Mutational analysis of a nanobody designed against the DRBM domain of Dicer homolog 2

The target was the DRBM domain of Arabidopsis thaliana endoribonuclease Dicer homolog 2: TPETVKLHPVRELTELCQKWQFELSKAKDFDSFTVEVKAKEMSFAHTAKASDKKMAKKLAYKEVLNLLKN

The starting binder was a nanobody: DVQLVESGGGLVQPGGSLRLSCAASGRTFSLKLMGWFRQAPGKEREFIGAINWNTESTYYALSEYGRFTISRDNSKNTLYLQMNSLRPEDTAVYYCAASLRLSSLRPERFDYWGQGTLVTVSS

Predicted starting complex, target first:
């Protein structure tokens, strides 16, 4: 059912950027993960921090996804 | 509704720093996004950065990444823009803006605007 389907922010953001032809790139530092989005009309970066690099990545993708879905 | 008032603009030498403030008043509980834009003479209004008013996540224009920092105070009604390593190209009127919804960071998606504060970077 729809309620049992788990959404994956990394996959969802990647698919969204492919659909709209946004350029998506990333960078990692010690305790942070940065997601950059380039488009004709807007270009920005968002950085998330966490002690675990996988968590930092997930948080960064989730936040950018929430922004772009609106 | 919501009123935004910028302050802190002025004349600064190249390489200097300046902190801009934006005081929000009125029905601020409905805001979702606040940000900074600037407009130099003869140019389009340019996005600088924004903050999600609820989560405090920040977003920065790629061209200004690293030199400018957005923050808010404990009261959550004042937005700051810290500008470092200023250059003559940063001369512009700086605007605070706010939106009732998360948006694509374009100026037409912001519902409220301040009057602007002038920043001049010159020897």
């Amino acid at each position: 059912t729809p309620e049992t389907v788990k959404l994956h922010p990394v996959r969802e953001l990647t698919e969204l950027c492919q659909k709209w032809q946004f350029e998506l790139s990333k960078a990692k530092d010690f305790d942070s993960f940065t997601v950059e989005v380039k488009a004709k009309e807007m270009s920005f970066a968002h950085t998330a921090k966490a002690s675990d690099k996988k968590m930092a990545k997930k948080l960064a993708y989730k936040e950018v996804l929430n922004l772009l879905k609106n | 509704d919501v009123q935004l008032v910028e302050s802190g603009g002025g004349l600064v030498q190249p390489g200097g720093s300046l902190r801009l403030s934006c005081a929000a008043s009125g029905r601020t509980f409905s805001l979702k996004l606040m940000g900074w834009f600037r407009q130099a003479p003869g140019k389009e209004r340019e996005f600088i950065g924004a903050i999600n008013w609820n989560t405090e996540s920040t977003y920065y224009a790629l061209s200004e990444y690293g030199r400018f920092t957005i923050s808010r105070d404990n009261s959550k009604n004042t937005l700051y823009l810290q500008m470092n390593s200023l250059r003559p190209e940063d001369t512009a009127v700086y605007y605070c803006a706010a939106s009732l919804r998360l948006s694509s960071l374009r100026p037409e998606r912001f519902d409220y605007w301040g009057q602007g504060t002038l920043v001049t970077v010159s020897s």

Residues were numbered sequentially along each chain, without an antibody scheme. The site lay where a target strand, Ser43 to His46, met a helix bearing Glu63 and Leu67. Target Phe44 and Leu67 formed a hydrophobic patch, flanked by the acidic Glu41 and Glu63. The binder approached with CDR2, CDR3 and nearby framework, where its Tyr60 made a main-chain hydrogen bond with target Ala45. Every statement about binding came from a predicted score for the interface, with structures and outcomes alike computed rather than measured. Each variant was made from, and compared with, the best design so far, termed the working design.

(1) Binder Leu105, a CDR3 residue resting on target Phe44 and Leu67, was mutated to Thr. The modelled interface deteriorated, and the binder could not be placed reliably. The shorter, polar threonine probably covered the hydrophobic patch poorly.

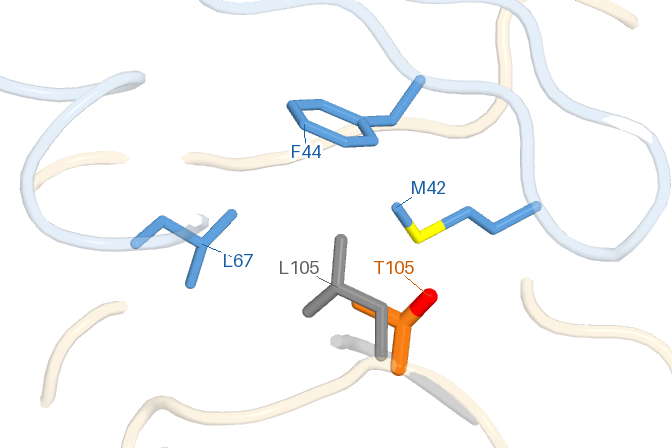
Leu105 to Thr is overlaid on the earlier pose, with the old side chain gray, the new one orange and target Met42, Phe44 and Leu67 blue. These views use one predicted model apiece and draw its polar contacts as dashes; the text goes by what most predictions agree on, which may be fewer bonds.

(2) Asn52 to Ser and Thr58 to Arg were combined in CDR2, where Asn52 had hydrogen-bonded to target Glu63 and the Thr58 backbone to target His46. The predicted effect was negative. No dependable binding geometry emerged, and the loss could not be assigned to either mutation.

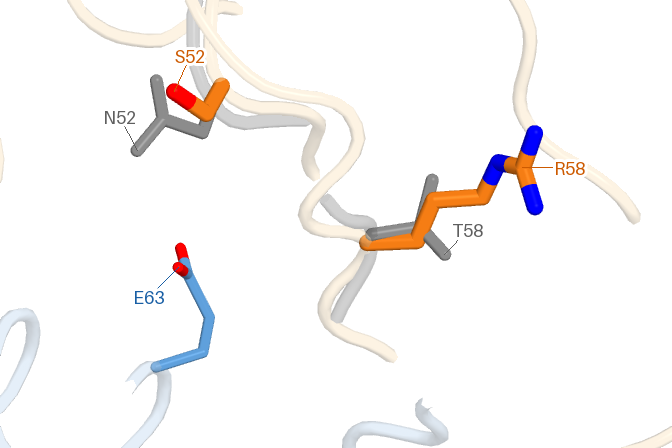
Asn52 to Ser and Thr58 to Arg are overlaid on the earlier pose with target Glu63.

(3) Asp111 to Gln changed a CDR3 residue that had no persistent contact with the target. By the score, the variant was about level with the working design and was not retained. Glutamine also stayed clear of the target, suggesting that this charge mattered little.

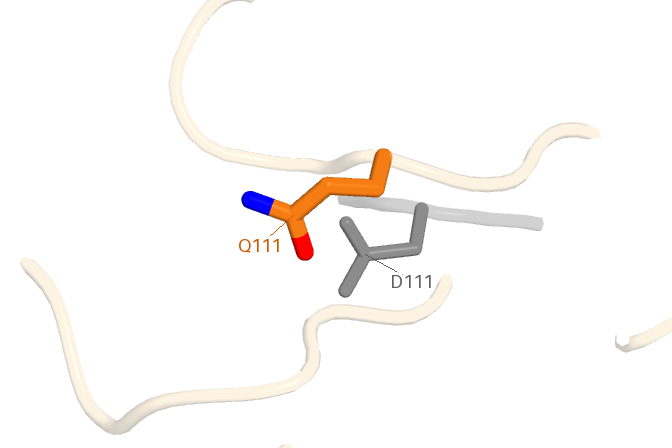
Asp111 to Gln is shown, with no target residue near enough to draw.

(4) Binder Thr58, whose backbone bonded to target His46, was mutated to Ser. The predicted effect was roughly neutral, although the variant's placement was uncertain, and threonine was kept. A backbone bond should depend little on threonine's methyl group, but its survival could not be confirmed.

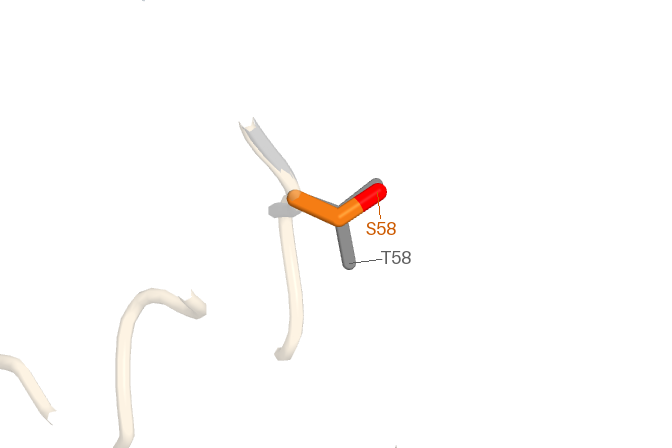
Thr58 to Ser is shown without target residues, none being close enough.

(5) Tyr59 to Asn in CDR2 was paired with Arg106 to His in CDR3. The tyrosine had lain against target Phe44, His46, Glu63 and Leu67 and hydrogen-bonded to Glu63, while the arginine had formed a salt bridge with target Glu41. This variant was inferior by the score and had no well-defined pose. Removal of the aromatic ring was a plausible cause, though the pairing left this open.

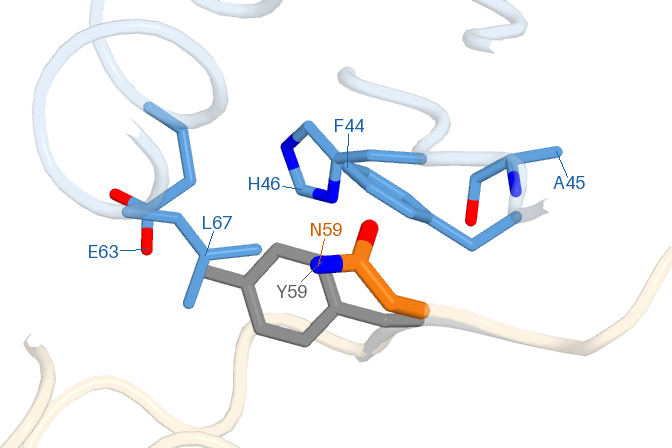
Tyr59 to Asn is overlaid on the earlier pose with target Phe44, Ala45, His46, Glu63 and Leu67.

(6) Tyr59 to Leu, made alone, replaced the same binder ring between the target's strand and helix. The modelled interface deteriorated, leaving no trustworthy contacts to examine. Hydrophobicity alone seemed insufficient, perhaps because a branched side chain could not span the surface covered by a flat ring.

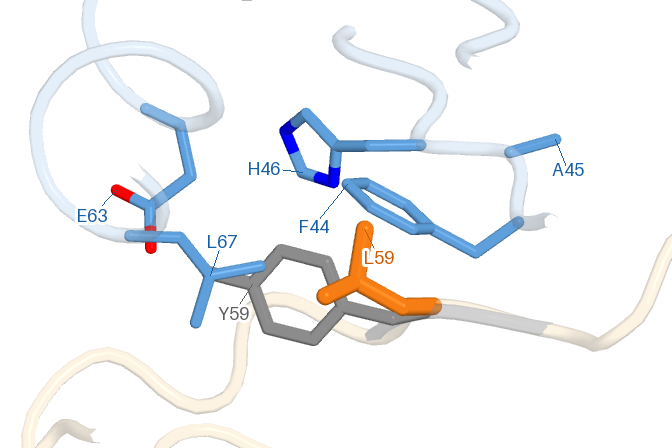
Tyr59 to Leu is overlaid on the earlier pose with target Phe44, Ala45, His46, Glu63 and Leu67.

(7) Binder Arg106, the salt-bridge partner of target Glu41, was mutated to Ser. The score scarcely moved, and the working design stood. Serine made no lasting target contact, so the bridge appeared dispensable, as solvent-exposed ion pairs often are. This pointed toward position 59 as the cause in variant 5.

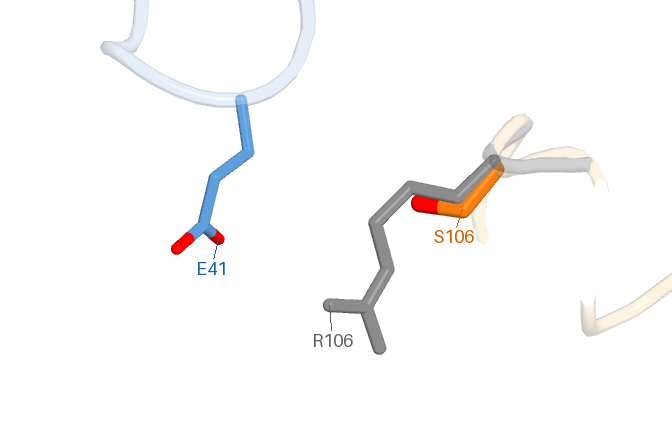
Arg106 to Ser is shown beside target Glu41.

(8) Asn52 to Tyr altered the CDR2 amide that hydrogen-bonded to target Glu63. The predicted effect was negative, and the binder's position was unresolved. The much larger side chain may have been difficult to accommodate beside the helix.

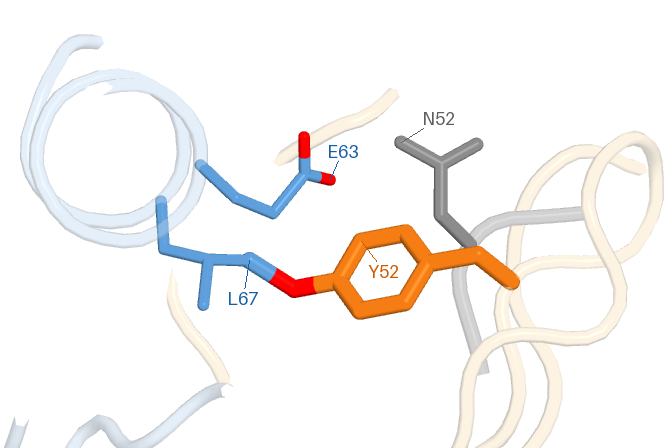
Asn52 to Tyr is shown with target Glu63 and Leu67.

(9) Tyr59 to Phe removed the hydroxyl from the binder residue that packed between strand and helix and bonded to target Glu63. The modelled interface improved, and this became the working design. Phenylalanine lost the hydrogen bond but kept the packing and also reached target Val64. Elsewhere, binder Leu33 met target Leu67, and binder Thr55 replaced Asn52 in bonding to Glu63. Together with variant 6, this suggested a preference for an apolar aromatic ring, possibly because burying the hydroxyl cost more than its bond returned.

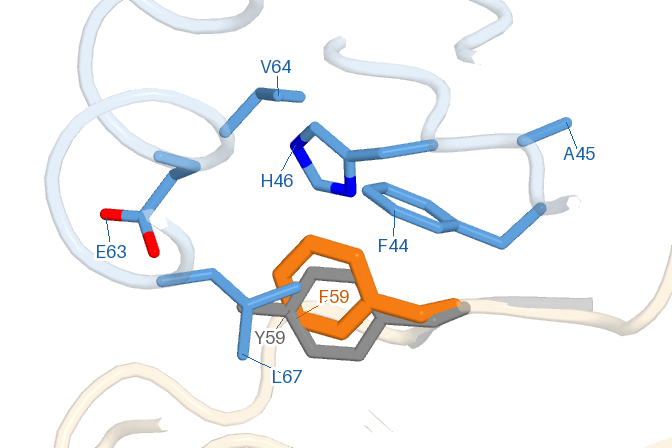
Tyr59 to Phe is shown among target Phe44, Ala45, His46, Glu63, Val64 and Leu67.

(10) In CDR3, Leu102, which by now touched target Asn66, was mutated to Tyr. Superior by the score, the variant was carried forward. Tyrosine lay along target Glu63, Asn66 and Leu67, with a hydrogen bond to Glu63 and a backbone bond to Asn70. Its greater reach and polar tip probably suited this partly polar helix face. Binder Leu62 gained a main-chain bond with target Ser43, binder Ser103 met Asn70, and the earlier shifts at binder Leu33, Asn52 and Thr55 reversed.

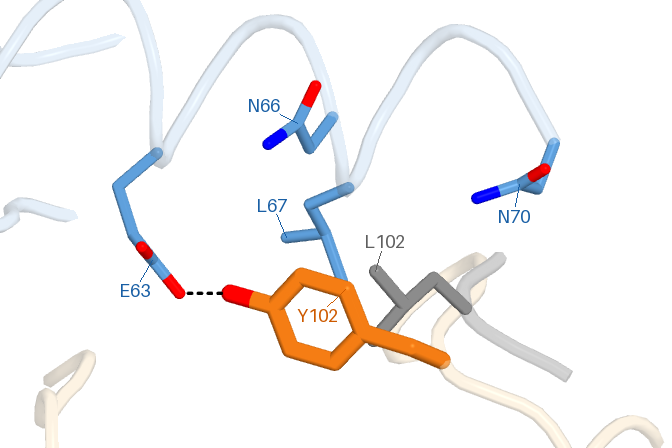
Leu102 to Tyr is shown with target Glu63, Asn66, Leu67 and Asn70.

(11) Phe59 to Ile and Leu105 to Val changed two binder residues that shared target Phe44 and Leu67, the former also touching His46 and Glu63. The predicted effect was strongly negative. The binder adopted another pose, with Ile59 on target Met42 and Phe44 and Val105 on Met42. These smaller, β-branched residues probably failed to fill the patch, although their effects were not separated.

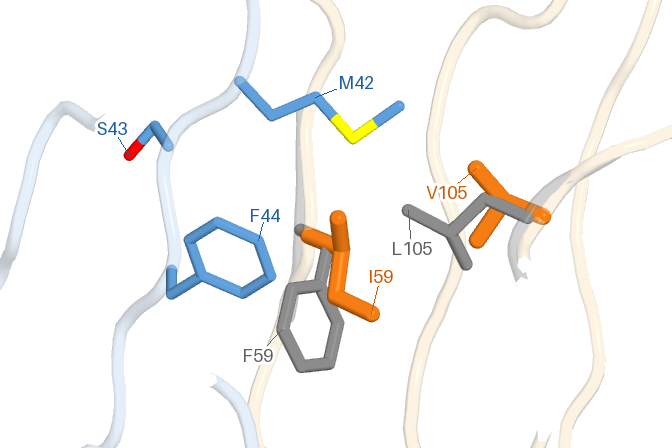
Phe59 to Ile and Leu105 to Val are shown with target Met42, Ser43 and Phe44, the old binder overlaid on the new pose.

(12) Ser104 to Arg lengthened a CDR3 residue that only grazed target Leu67. The variant was comparable by the score and was set aside. Arginine reached target Trp20, Phe22 and Met42, and binder Leu33 and Thr55 regained their contacts. However, binder Tyr102 left target Glu63 and binder Leu62 lost its main-chain bond, so gains and losses may have cancelled.

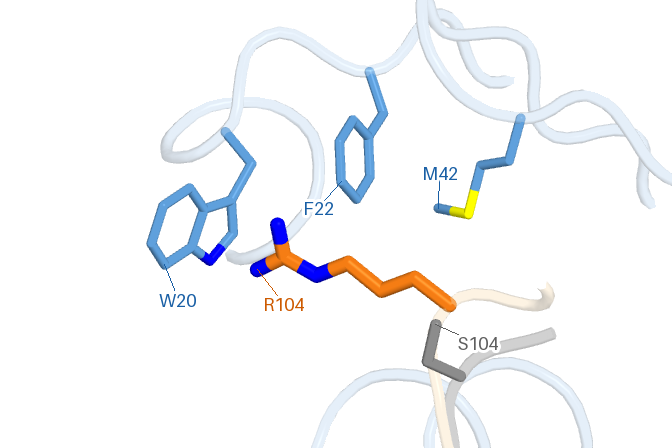
Ser104 to Arg is shown with target Trp20, Phe22 and Met42.

(13) Phe59 to Tyr was combined with Leu105 to Asp, again changing the binder pair over target Phe44 and Leu67. The modelled interface deteriorated sharply, and no credible pose was found. Tyrosine had already scored below phenylalanine, and a carboxylate against the hydrophobic patch probably added a desolvation penalty, though aspartate was not tested alone.

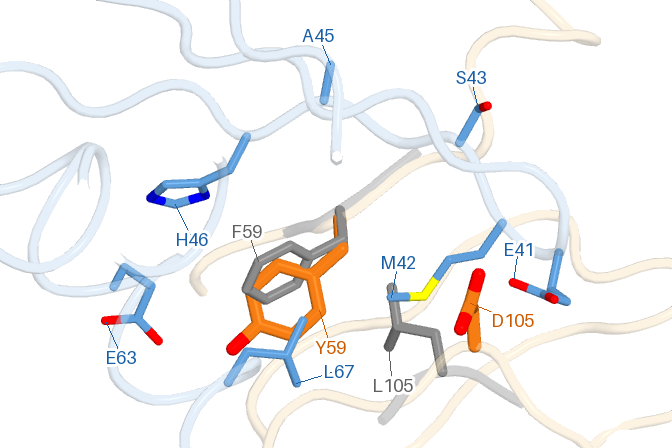
Phe59 to Tyr and Leu105 to Asp are overlaid on the earlier pose, with target residues including Met42, His46, Glu63 and Leu67.

(14) Ser103 to Gly and Ser104 to Arg were made together in CDR3, where Ser103 had contacted target Asn70 and Ser104 had brushed Leu67. The predicted effect was positive, and both entered the working design. Gly103 formed a main-chain hydrogen bond with target Leu67, while Arg104 lay on target Phe22 and Met42. Binder Leu33 and Thr55 re-engaged, binder Asn52 and Phe59 left target Glu63, and the main-chain bond of binder Leu62 disappeared. Since arginine alone had been neutral, glycine appeared responsible, by itself or with arginine, perhaps by letting the loop approach the helix more closely.

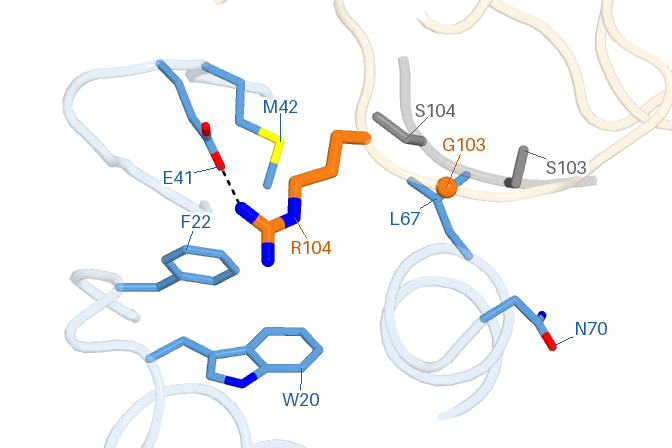
Ser103 to Gly and Ser104 to Arg are shown with target Trp20, Phe22, Glu41, Met42, Leu67 and Asn70.

(15) Binder Gly103, bonded through its backbone to target Leu67, was mutated to Asp. The result was far inferior by the score. Aspartate lost the bond and made only glancing contact with Leu67, although binder Phe59 regained target Glu63. The loop probably could not accept this bulk or charge so near the helix.

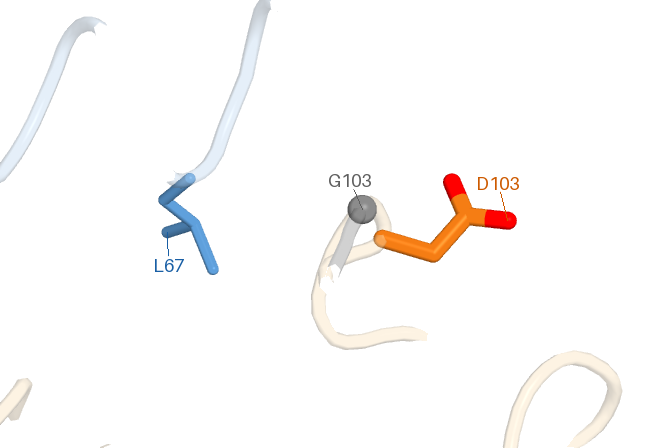
Gly103 to Asp is shown beside target Leu67.

(16) Leu105 to Trp enlarged the CDR3 side chain seated on target Phe44 and Leu67. The modelled interface deteriorated greatly. The binder shifted to a different pose in which tryptophan had no sustained target contact. The indole was probably too large, implying that fit mattered here as well as hydrophobicity.

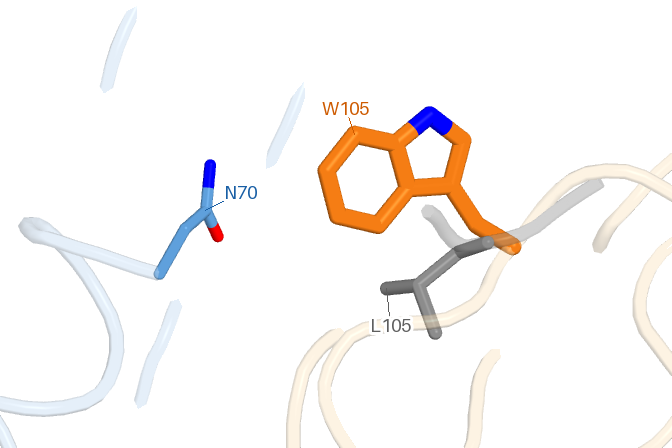
Leu105 to Trp is shown with target Asn70, the old binder overlaid on the new pose.

(17) Ser57 to Lys in CDR2 accompanied Arg106 to Ile in CDR3. Serine had touched and hydrogen-bonded to target Glu63, while arginine had lain against target Glu41 and bonded to its backbone. The modelled interface improved, and both mutations were kept. Those bonds were lost, but Lys57 packed along target His46 and Glu63, and Ile106 remained against Glu41. Binder Asn52 and Phe59 returned to Glu63, as binder Thr55 lost its packing there. Lysine's length and positive charge may have suited the acidic neighbourhood, but neither mutation could be credited alone.

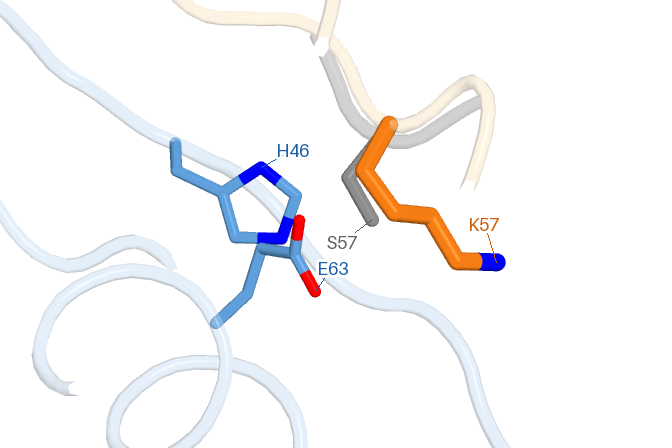
Ser57 to Lys is shown with target His46 and Glu63.

Variant 17 was the best design overall, far superior to the start by the score. It carried Ser57 to Lys, Tyr59 to Phe, Leu102 to Tyr, Ser103 to Gly, Ser104 to Arg and Arg106 to Ile.

Its sequence was: DVQLVESGGGLVQPGGSLRLSCAASGRTFSLKLMGWFRQAPGKEREFIGAINWNTEKTFYALSEYGRFTISRDNSKNTLYLQMNSLRPEDTAVYYCAASLRYGRLIPERFDYWGQGTLVTVSS

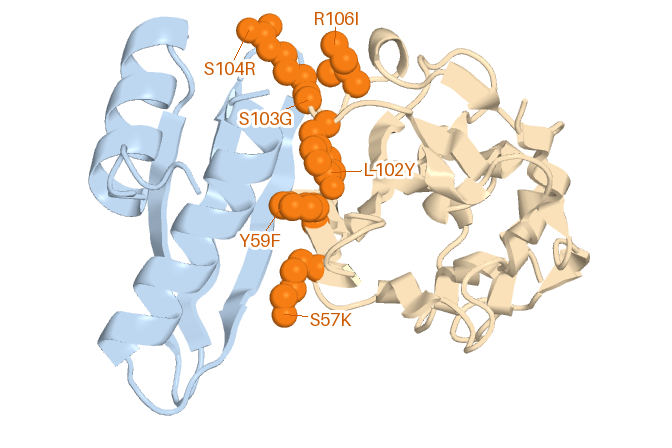
The final complex is shown with the target pale blue, the binder pale orange and side chains differing from the start as orange spheres.

Overall, the predictions favored a binder that covered target Phe44 and Leu67 with an apolar aromatic ring at position 59 and leucine at 105. Along the helix, they favored tyrosine at binder position 102, though it finally retained only its packing on Leu67, and glycine at 103 for a main-chain bond. The target strand was held by the backbones of binder Thr58 and Tyr60 and the packing of Leu62, while the small polar Asn52 and Thr55 bonded to target Glu63. At the margins, binder Lys57 and Ile106 were favored as a pair and Arg104 alongside Gly103, with no apparent need for a salt bridge from position 106. The predictions argued against non-aromatic residues at 59, a bulky ring at 52 and aspartate at 103, and every variant with a smaller, polar, charged or much larger residue at 105 scored worse.